# Substitutions in a minibinder for a response regulator receiver domain

The target is a response regulator receiver domain-containing protein from Hyphomicrobiales.

Target sequence: MKSPILIVEDDTAVRDSLRMVLEIYGYAVEVFASGEALLTYKNLGGSRCVILDVNLPGASGLETLARMHAEKIAIPAIVVSGRANRDARAQAEKLKALAFFDKPIDIDALLTTLHALGT

Starting binder sequence: SGEEEERLRELSERLADVYSVQTQVNKKFTELLDIPEIRKLEKEFEKKAKKLKKMLEKAKTFEQLDKVEAGLGELLDILGQMHDVIMNA

Structure prediction before any mutation:
């Protein structure tokens, strides 16, 4: 079985739409509504990539990514942020995120980024 | 009030995000699949999204904003139906 793409997004409609498009393109997907739920996922370190919304209930997506680094979980991370937020982009770069997207997400750009991982 | 304005902004952003992602996803479905039931659901989604946009433009009370949020739940139901159709095709 393919290692999943993980999606952390608290908005059910956005989360389900992203899951649907990735599944149609052949990706295995697991979804989470919070960073806390993600960090308890038993296959987190074996996953292909995580897509993290910055704005989450509880710990932010950036705080969650920092926690993954502290726990030595080094899977690629794509960070997604609502509104132009220079601090979020700078923090994502410091945490070595693979990519950073503003909302609303450009689906073609997302798919291109994920395809590059699969080569 | 400030609370009403913040909630209006949040609901507007949610609607815009859902609309943008779904519009892009629907375009991809058309490129990959040609399923009449999906086209019907796309039209239903578009009609409800336009109605919600007009409701947001007029909303002034929490009660009116509650109705908009319920409408977003209805959009989610349509997305679920689309997903089911595609995954069973």
């Amino acid at each position: 079985m393919k290692s999943p793409i993980l999606i952390v997004e608290d908005d059910t409609a956005v989360r389900d739409s992203l899951r649907m498009v990735l599944e149609i393109y052949g990706y295995a997907v697991e979804v989470f509504a919070s960073g806390e739920a993600l960090l308890t996922y038993k296959n987190l370190g074996g996953s292909r990539c995580v897509i993290l919304d910055v704005n989450l209930p509880g710990a932010s997506g950036l705080e969650t990514l920092a926690r993954m680094h502290a726990e030595k979980i080094a899977i690629p991370a794509i960070v997604v942020s609502g509104r132009a937020n220079r601090d979020a982009r700078a923090q994502a770069e410091k945490l070595k995120a693979l990519a950073f997207f503003d909302k609303p997400i450009d689906i073609d750009a997302l798919l291109t980024t994920l395809h590059a991982l699969g080569t | 009030s400030g609370e009403e304005e913040e909630r209006l902004r949040e609901l507007s952003e949610r609607l815009a995000d859902v609309y943008s992602v779904q519009t892009q996803v629907n375009k991809k479905f058309t490129e990959l699949l040609d399923i009449p039931e999906i086209r019907k659901l796309e039209k239903e989604f578009e009609k409800k999204a336009k109605k919600l946009k007009k409701m947001l433009e007029k909303a002034k009370t929490f009660e009116q904003l509650d109705k908009v949020e319920a409408g977003l739940g209805e959009l989610l139901d349509i997305l679920g139906q689309m997903h089911d159709v595609i995954m069973n095709a």

However plausible they look, all structures and binding effects here are computed predictions, not measurements.

## p.Asp17Arg

What happens when the charge at position 17, in the binder's first helix, is reversed? The predicted effect is negative, and the starting design is kept. Asp17 lies against the target's Lys103, whereas the arginine version cannot be placed reliably. Repulsion between the two positive side chains is a likely cause.

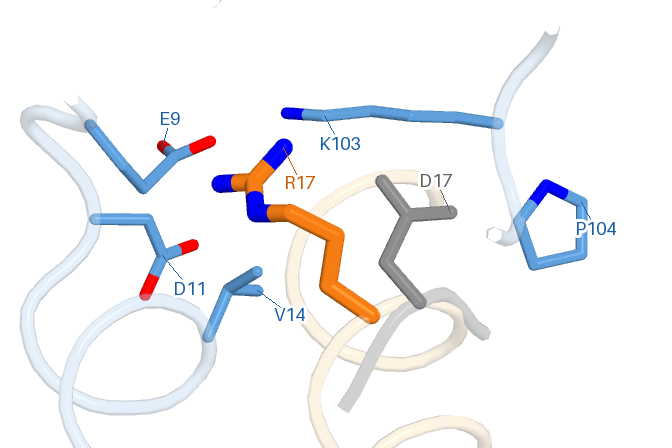
p.Asp17Arg laid onto the earlier pose near target Lys103 and Pro104, with the old side chain gray, the new one orange and target residues blue. These views use one predicted model apiece and draw its polar contacts as dashes; the text goes by what most predictions agree on, which may be fewer bonds.

## p.Val18Leu

How does leucine compare with valine at neighboring position 18? It is predicted to be strongly beneficial, making this the best design so far. Both residues contact target Ala13, but the binder shifts. Its Ala16 and Asp17 now meet target Pro104, and Asp17 hydrogen-bonds to the backbone of target Ile105. In exchange, binder Ser20 leaves Pro104, and binder Gln24 loses its hydrogen bonds to the target backbone at Ile105 and Ile107. The gain may come from how leucine seats the whole helix.

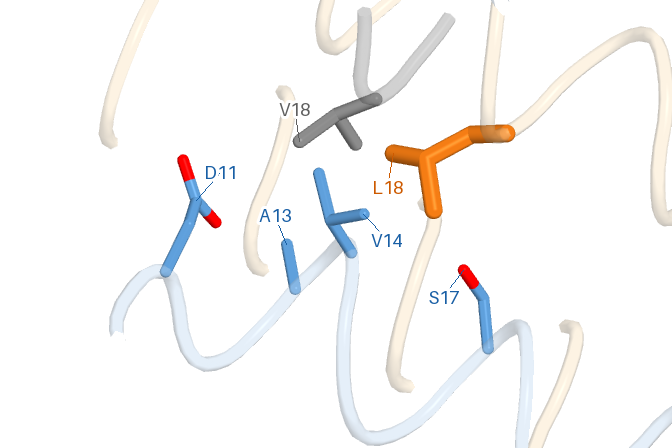
p.Val18Leu beside target Asp11, Ala13, Val14 and Ser17.

## p.Ser20Phe

What does an aromatic ring do at position 20 of the first helix? Its predicted effect is strongly negative, so serine stays. Ser20 only grazes target Ile105 and Ile107, and with phenylalanine the model finds no dependable arrangement of the complex. Although those neighbors are hydrophobic, a large ring may keep the helix from settling against them.

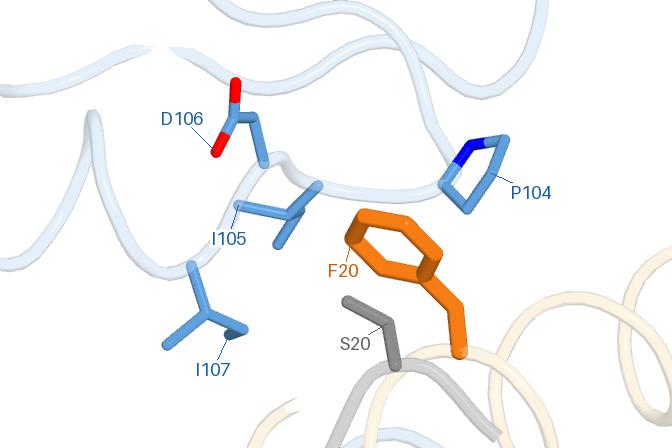
p.Ser20Phe beside the target stretch from Pro104 to Ile107.

## p.Lys28Arg + p.His83Glu

How does the binder fare with arginine in the first helix and glutamate in the third? The pair is predicted to be highly deleterious and is dropped. Beforehand, Lys28 rests on target Ile24 and Tyr25, while His83 contacts target Met20 and Ile24 and hydrogen-bonds to Glu23. Afterward, the binder's position is uncertain. Glutamate could repel target Glu23, but neither substitution is tested alone.

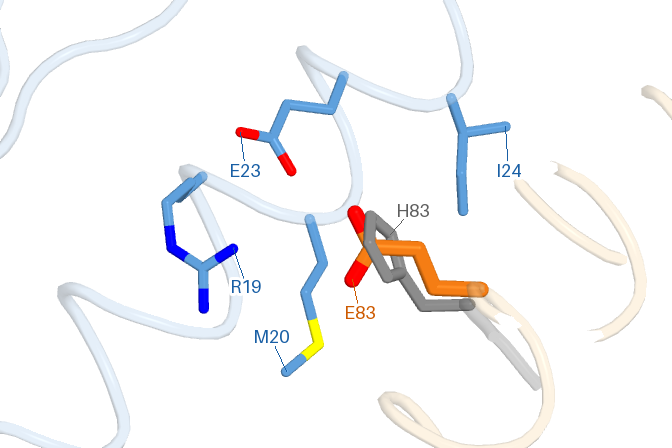
p.His83Glu near target Arg19, Met20, Glu23 and Ile24.

## p.Leu18Ile

Does it matter which isomer occupies binder position 18? Yes: isoleucine has a large negative predicted effect, and leucine is retained. Contact with target Ala13 persists, but binder Ala16 and Asp17 leave target Pro104, and Asp17 loses its hydrogen bond to Ile105. Binder Gln24 regains its original bonds to the target backbone. Isoleucine, like valine, branches at the beta carbon, right beside the main chain, and this shape may encourage the less favorable seating.

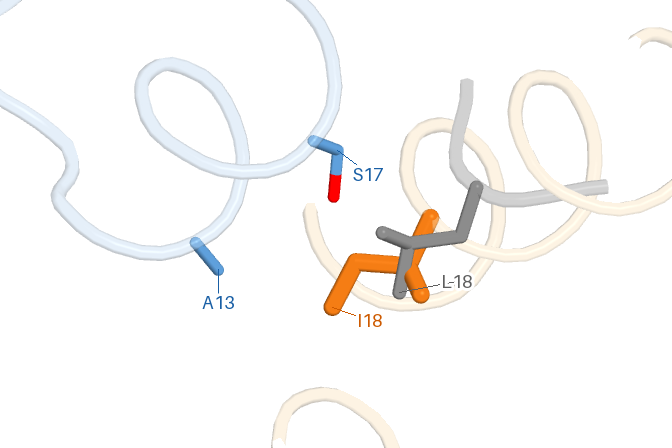
p.Leu18Ile next to target Ala13 and Ser17.

## p.Arg14Ile + p.Gly80Trp

What comes of adding hydrophobic side chains to the first and third helices together? The combination is predicted to be neutral and is not carried forward. Ile14 gives up arginine's salt bridge to target Asp11, though it still touches that residue and reaches Val14. Trp80 covers target Asp16 and Met20, where glycine hardly reaches Met20, and binder Leu76 and Leu79 also gain contact with that methionine. However, binder Val25 and Lys28 lose target Ile24, so gains and losses may cancel.

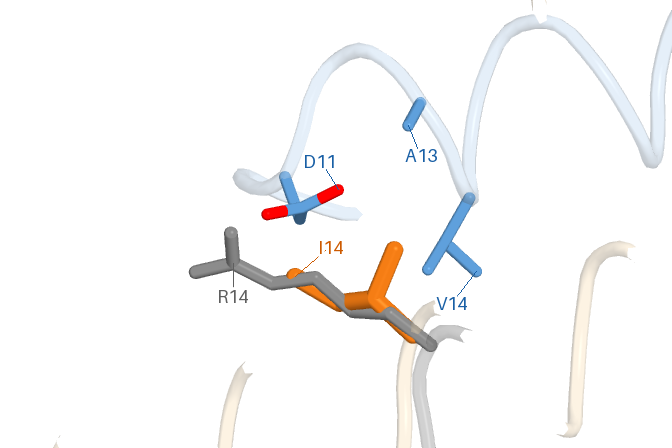
p.Arg14Ile with target Asp11, Ala13 and Val14.

## p.Glu6Leu + p.His83Leu

What if leucine replaces both Glu6 in the first helix and His83 in the third? The predicted effect is sharply negative, and both are rejected. Glu6 forms a salt bridge with the target's Arg83, and the binder's His83 hydrogen-bonds to target Glu23. Leucine's side chain can do neither, and no trustworthy complex emerges. Either lost polar interaction could be responsible, or both.

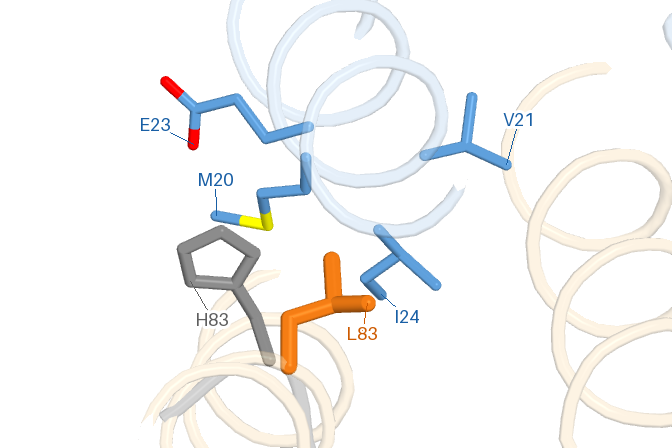
p.His83Leu laid onto the earlier pose, near target Met20, Glu23 and Ile24.

## p.Gln24Lys

How does a positive charge at position 24 of the first helix affect the design? It is predicted to be deleterious, so glutamine remains. Gln24 hydrogen-bonds to target Tyr25 and contacts Ile107, Asp108 and Leu111. Lysine keeps that packing and a backbone hydrogen bond, adds packing against target Val21 and Tyr25, and forms a salt bridge with Asp108. Yet the side-chain bond to Tyr25 disappears, binder Lys27 loses its own bridge to Asp108, and binder Lys28 leaves target Ile24. The new charge pair seems merely to displace an existing one.

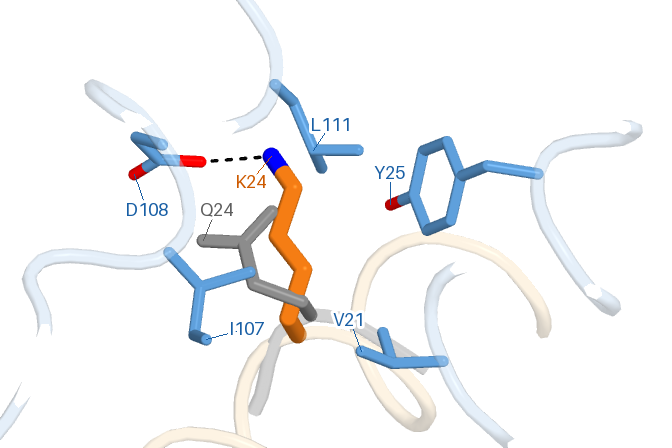
p.Gln24Lys among target Val21, Tyr25, Ile107, Asp108 and Leu111.

## p.Glu13Tyr + p.Ser20Phe

What follows from placing two aromatic residues along the first helix? The pair is predicted to be strongly deleterious and is discarded. Tyr13, like glutamate, only brushes the target loop around Lys103 and Pro104. Phe20 does reach target Ile105, but binder Asp17 loses its hydrogen bond there, while binder Val21 and Gln24 lose target Ile107 and Asp108, respectively. Phe20 is the likelier cause, given its similar result alone.

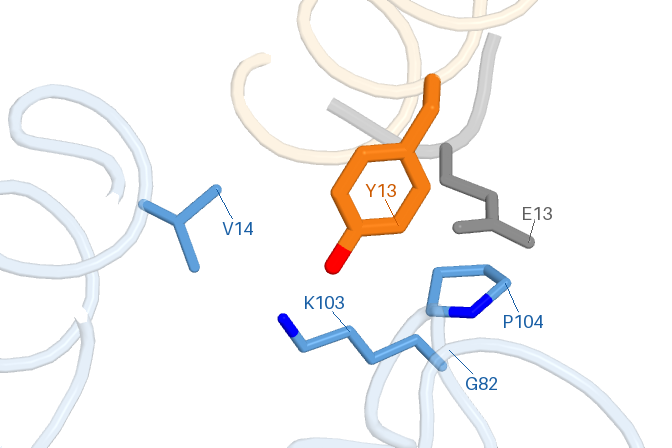
p.Glu13Tyr near target Gly82, Lys103 and Pro104.

## p.Val21Gln

Can a polar side chain stand in for Val21 in the binder's first helix? The predicted effect of glutamine is strongly negative, and valine is kept. Valine nestles among the target's Ser17, Val21 and Ile107, whereas the glutamine design has no well-defined placement. This largely hydrophobic spot probably offers a longer amide too little room or too few hydrogen-bond partners.

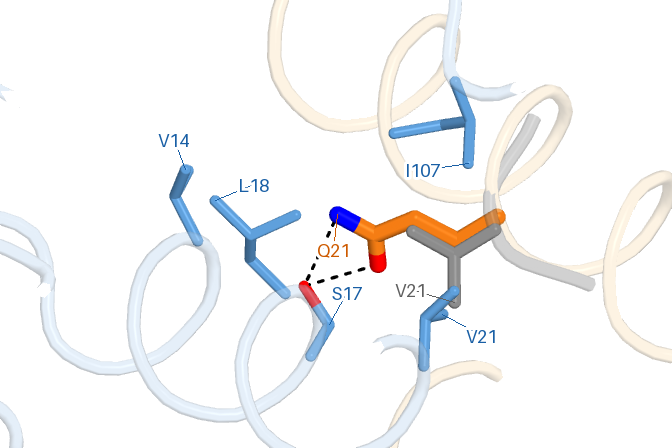
Binder p.Val21Gln amid the target's Ser17, Leu18, Val21 and Ile107.

## p.Lys27Phe + p.Phe29Trp

What do bulkier side chains do farther along the first helix? Together they are predicted to be deleterious, and neither is adopted. Phe27 trades lysine's salt bridge with target Asp108 for a glancing contact with Tyr25. Position 29 has no consistent partner before or after, and binder Arg14 loses packing against target Asp11. The missing salt bridge is a reasonable explanation, though tryptophan may contribute.

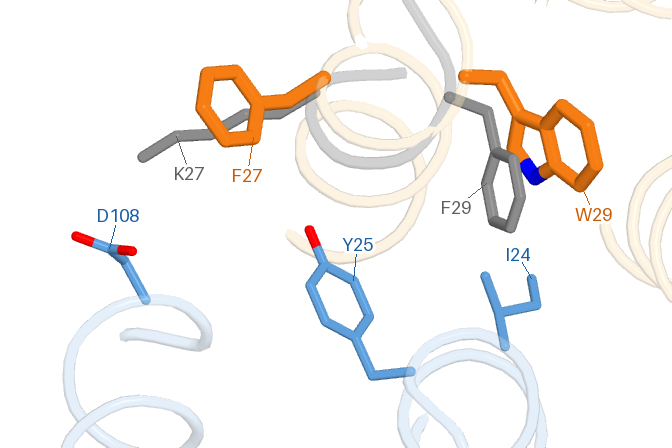
p.Lys27Phe + p.Phe29Trp with target Ile24, Tyr25 and Asp108.

## p.Ser20Tyr + p.Leu76Asp

How does tyrosine in the first helix combine with aspartate in the third? A large negative effect is predicted, so the best design so far is unchanged. Leu76 lies across target Ala13, Asp16 and Ser17, and Ser20 skims Ile105 and Ile107. The new design cannot be positioned with confidence. Aspartate would remove hydrophobic packing and might repel Asp16, while tyrosine may crowd position 20 as phenylalanine seems to.

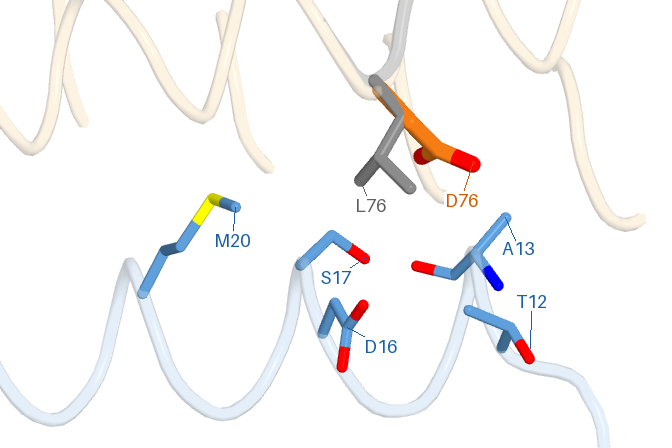
p.Leu76Asp laid onto the earlier pose, beside target Ala13, Asp16 and Ser17.

## p.Arg14His

What changes when histidine takes position 14 in the first helix? The substitution is predicted to be neutral, and arginine stays. The salt bridge to target Asp11 becomes a hydrogen bond, and histidine adds contact with target Val14. As with the earlier design containing Ile14, the result suggests that other contacts can make up for this charge pair.

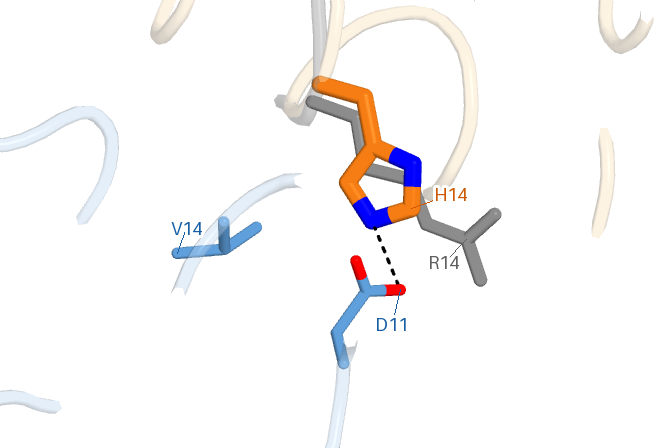
p.Arg14His beside target Asp11 and Val14.

## p.Ala16Ile + p.Leu18Phe

What is the result of enlarging first-helix positions 16 and 18 together? The predicted effect is negligible, and the pair is not retained. Phe18 keeps leucine's contact with target Ala13, while Ile16 leaves target Pro104 and scarcely reaches Arg83. Binder Asp17 moves to target Lys103, and binder Ser20 and Gln24 take over its contacts with Pro104 and the Ile105 backbone, respectively. Position 18 apparently accepts a larger residue without beta branching, at least alongside Ile16.

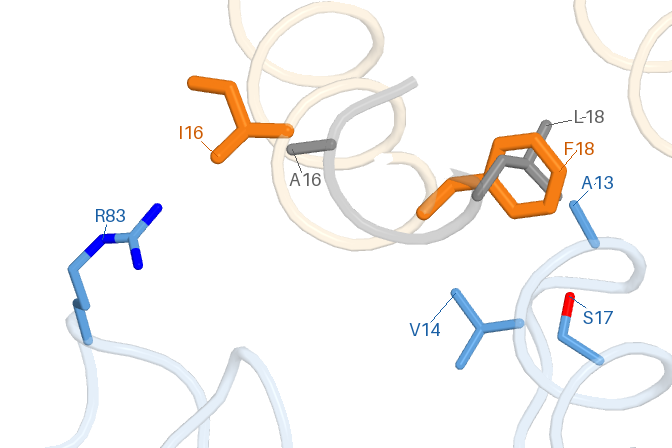
p.Ala16Ile + p.Leu18Phe near target Ala13, Ser17 and Arg83, with the old binder laid onto the new pose.

## p.Leu18Trp + p.Gln24Pro

How does the first helix respond to tryptophan and proline? The predicted effect is negative, and both are set aside. The binder adopts a different pose, in which Trp18 contacts and hydrogen-bonds to target Asp11 instead of resting on Ala13. Pro24 loses glutamine's bonds to target Tyr25 and only skims Pro104, Ile105 and Ile107. Proline tends to disrupt helices, but its share cannot be separated from that of tryptophan's bulk.

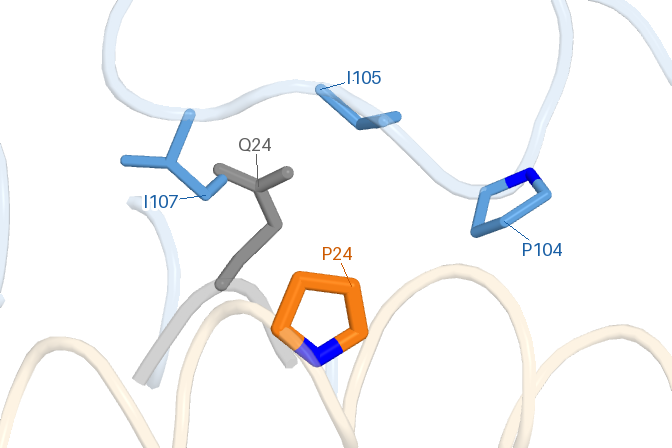
p.Gln24Pro near target Pro104, Ile105 and Ile107, with the old binder laid onto the new pose.

## p.Asp17Glu + p.Leu32Lys

What do a longer acid at 17 and a lysine at 32 bring to the first helix? They are predicted to be highly beneficial, and this becomes the best design so far. Glu17 contacts target Val14 in place of aspartate's interactions with Pro104 and Ile105. Binder Ser20 now sits against target Ile107 and hydrogen-bonds to its backbone, and binder Gln24 gains packing with target Tyr25.

Neither leucine nor lysine at 32 contacts the target consistently, although lysine should suit an exposed site. A closer fit around Ser20 may explain the gain, but neither substitution can be credited alone.

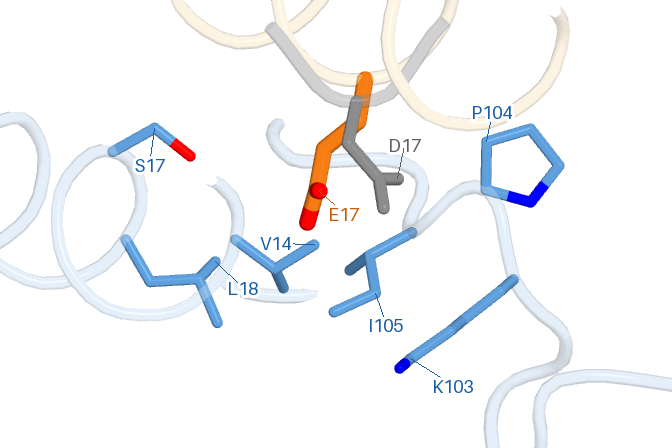
p.Asp17Glu with target Val14, Lys103, Pro104 and Ile105.

## p.Asn26Phe

Does phenylalanine at position 26 of the first helix make a difference? It is predicted to be neutral, so Asn26 is kept. Asparagine has no lasting target contact, whereas the ring reaches target Met20 and Ile24. Binder Glu17 gains a hydrogen bond to the backbone of target Ile105, but binder Ser20 loses its bond to Ile107, and binder Glu6 its salt bridge to target Arg83. Those losses appear to offset the added contacts.

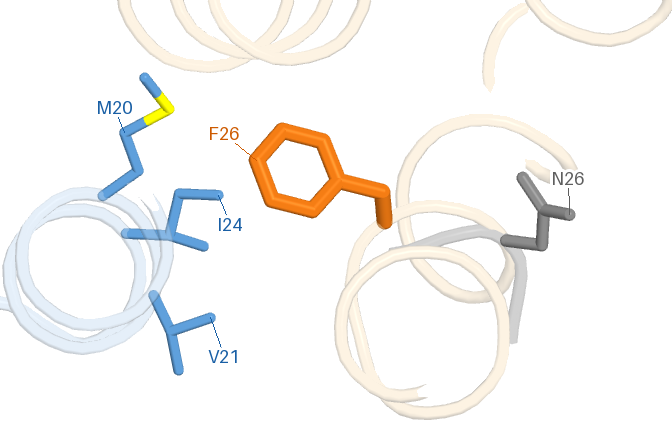
p.Asn26Phe near target Met20, Val21 and Ile24, with the old binder laid onto the new pose.

## p.Glu10His + p.Val25Leu

What happens with histidine at 10 and leucine at 25, both in the first helix? The predicted effect is strongly negative, and the pair is dropped. Position 10 still has no regular partner, and Leu25 touches target Ile24 just as valine does. Despite some new packing elsewhere, binder Ser20 loses both its contact and its hydrogen bond with target Ile107, and the bridge from binder Glu6 to target Arg83 breaks. These indirect losses may matter, since contacts at the substituted positions do not explain the result.

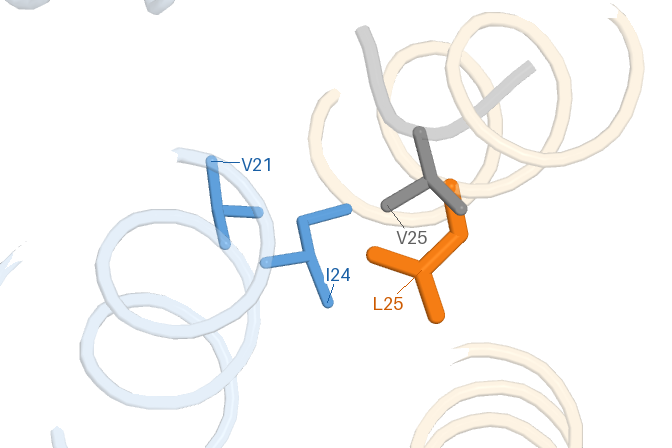
p.Val25Leu beside target Val21 and Ile24.

## p.Gly73Gln

What does replacing a glycine in the third helix do? Glutamine is predicted to be neutral and is not adopted. Neither residue makes a sustained contact with the target. Glutamine generally favors a helix more than glycine does, but no advantage shows here.

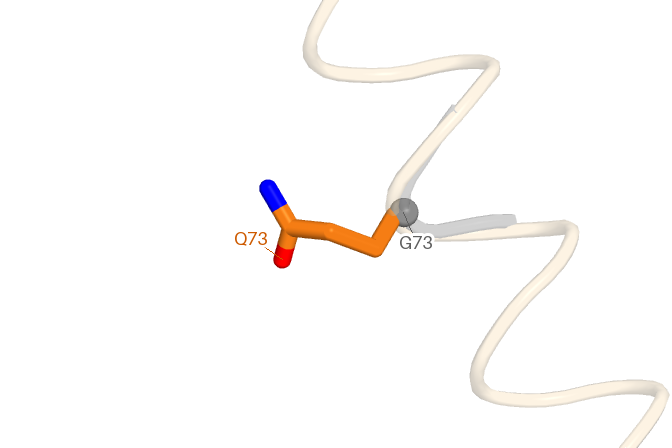
p.Gly73Gln, with no target residue close enough to be drawn.

## The resulting design

The best design overall carries p.Asp17Glu + p.Val18Leu + p.Leu32Lys. Relative to the start, the predicted effect is strongly positive, and the interface is modeled with confidence.

Its sequence is: SGEEEERLRELSERLAELYSVQTQVNKKFTEKLDIPEIRKLEKEFEKKAKKLKKMLEKAKTFEQLDKVEAGLGELLDILGQMHDVIMNA

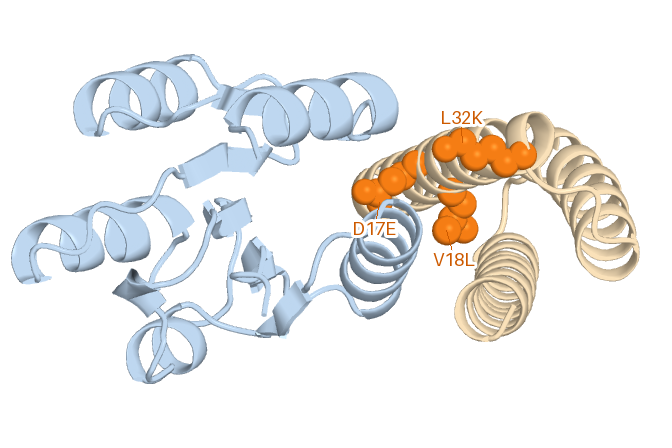
The whole complex, with the target pale blue, the binder pale orange and the side chains of p.Asp17Glu + p.Val18Leu + p.Leu32Lys as orange spheres.

## What this target wants from a binder

The predictions favor a first helix that fits closely against the target's hydrophobic surface and the loop around Pro104. At its center, binder Val21 supplies compact nonpolar packing, small polar Ser20 bonds to the backbone of target Ile107, and uncharged Gln24 lies between target Tyr25 and Ile107. Leucine is favored over beta-branched residues at binder position 18, and Glu17 and Lys32 are favored as a pair.

Around that center, hydrophobic binder residues Val25, Phe29, Ile86 and Met87 gather on target Ile24, and binder Lys28 rests on Tyr25. In the third helix, the predictions favor keeping nonpolar Leu76 by target Ala13 and hydrogen-bonding His83 by target Glu23, although both are changed only in pairs. Binder Glu6 and Arg14 complement target Arg83 and Asp11, and position 14 also accepts histidine.

The predictions argue against an aromatic ring at binder position 20, glutamine at 21, arginine at 17 and lysine at 24. Paired results also suggest caution with leucine at 25, an acid at 76, and glutamate or leucine at 83. Extra hydrophobic contact around target Met20 brings no net predicted benefit, so each new contact is best weighed against those it displaces.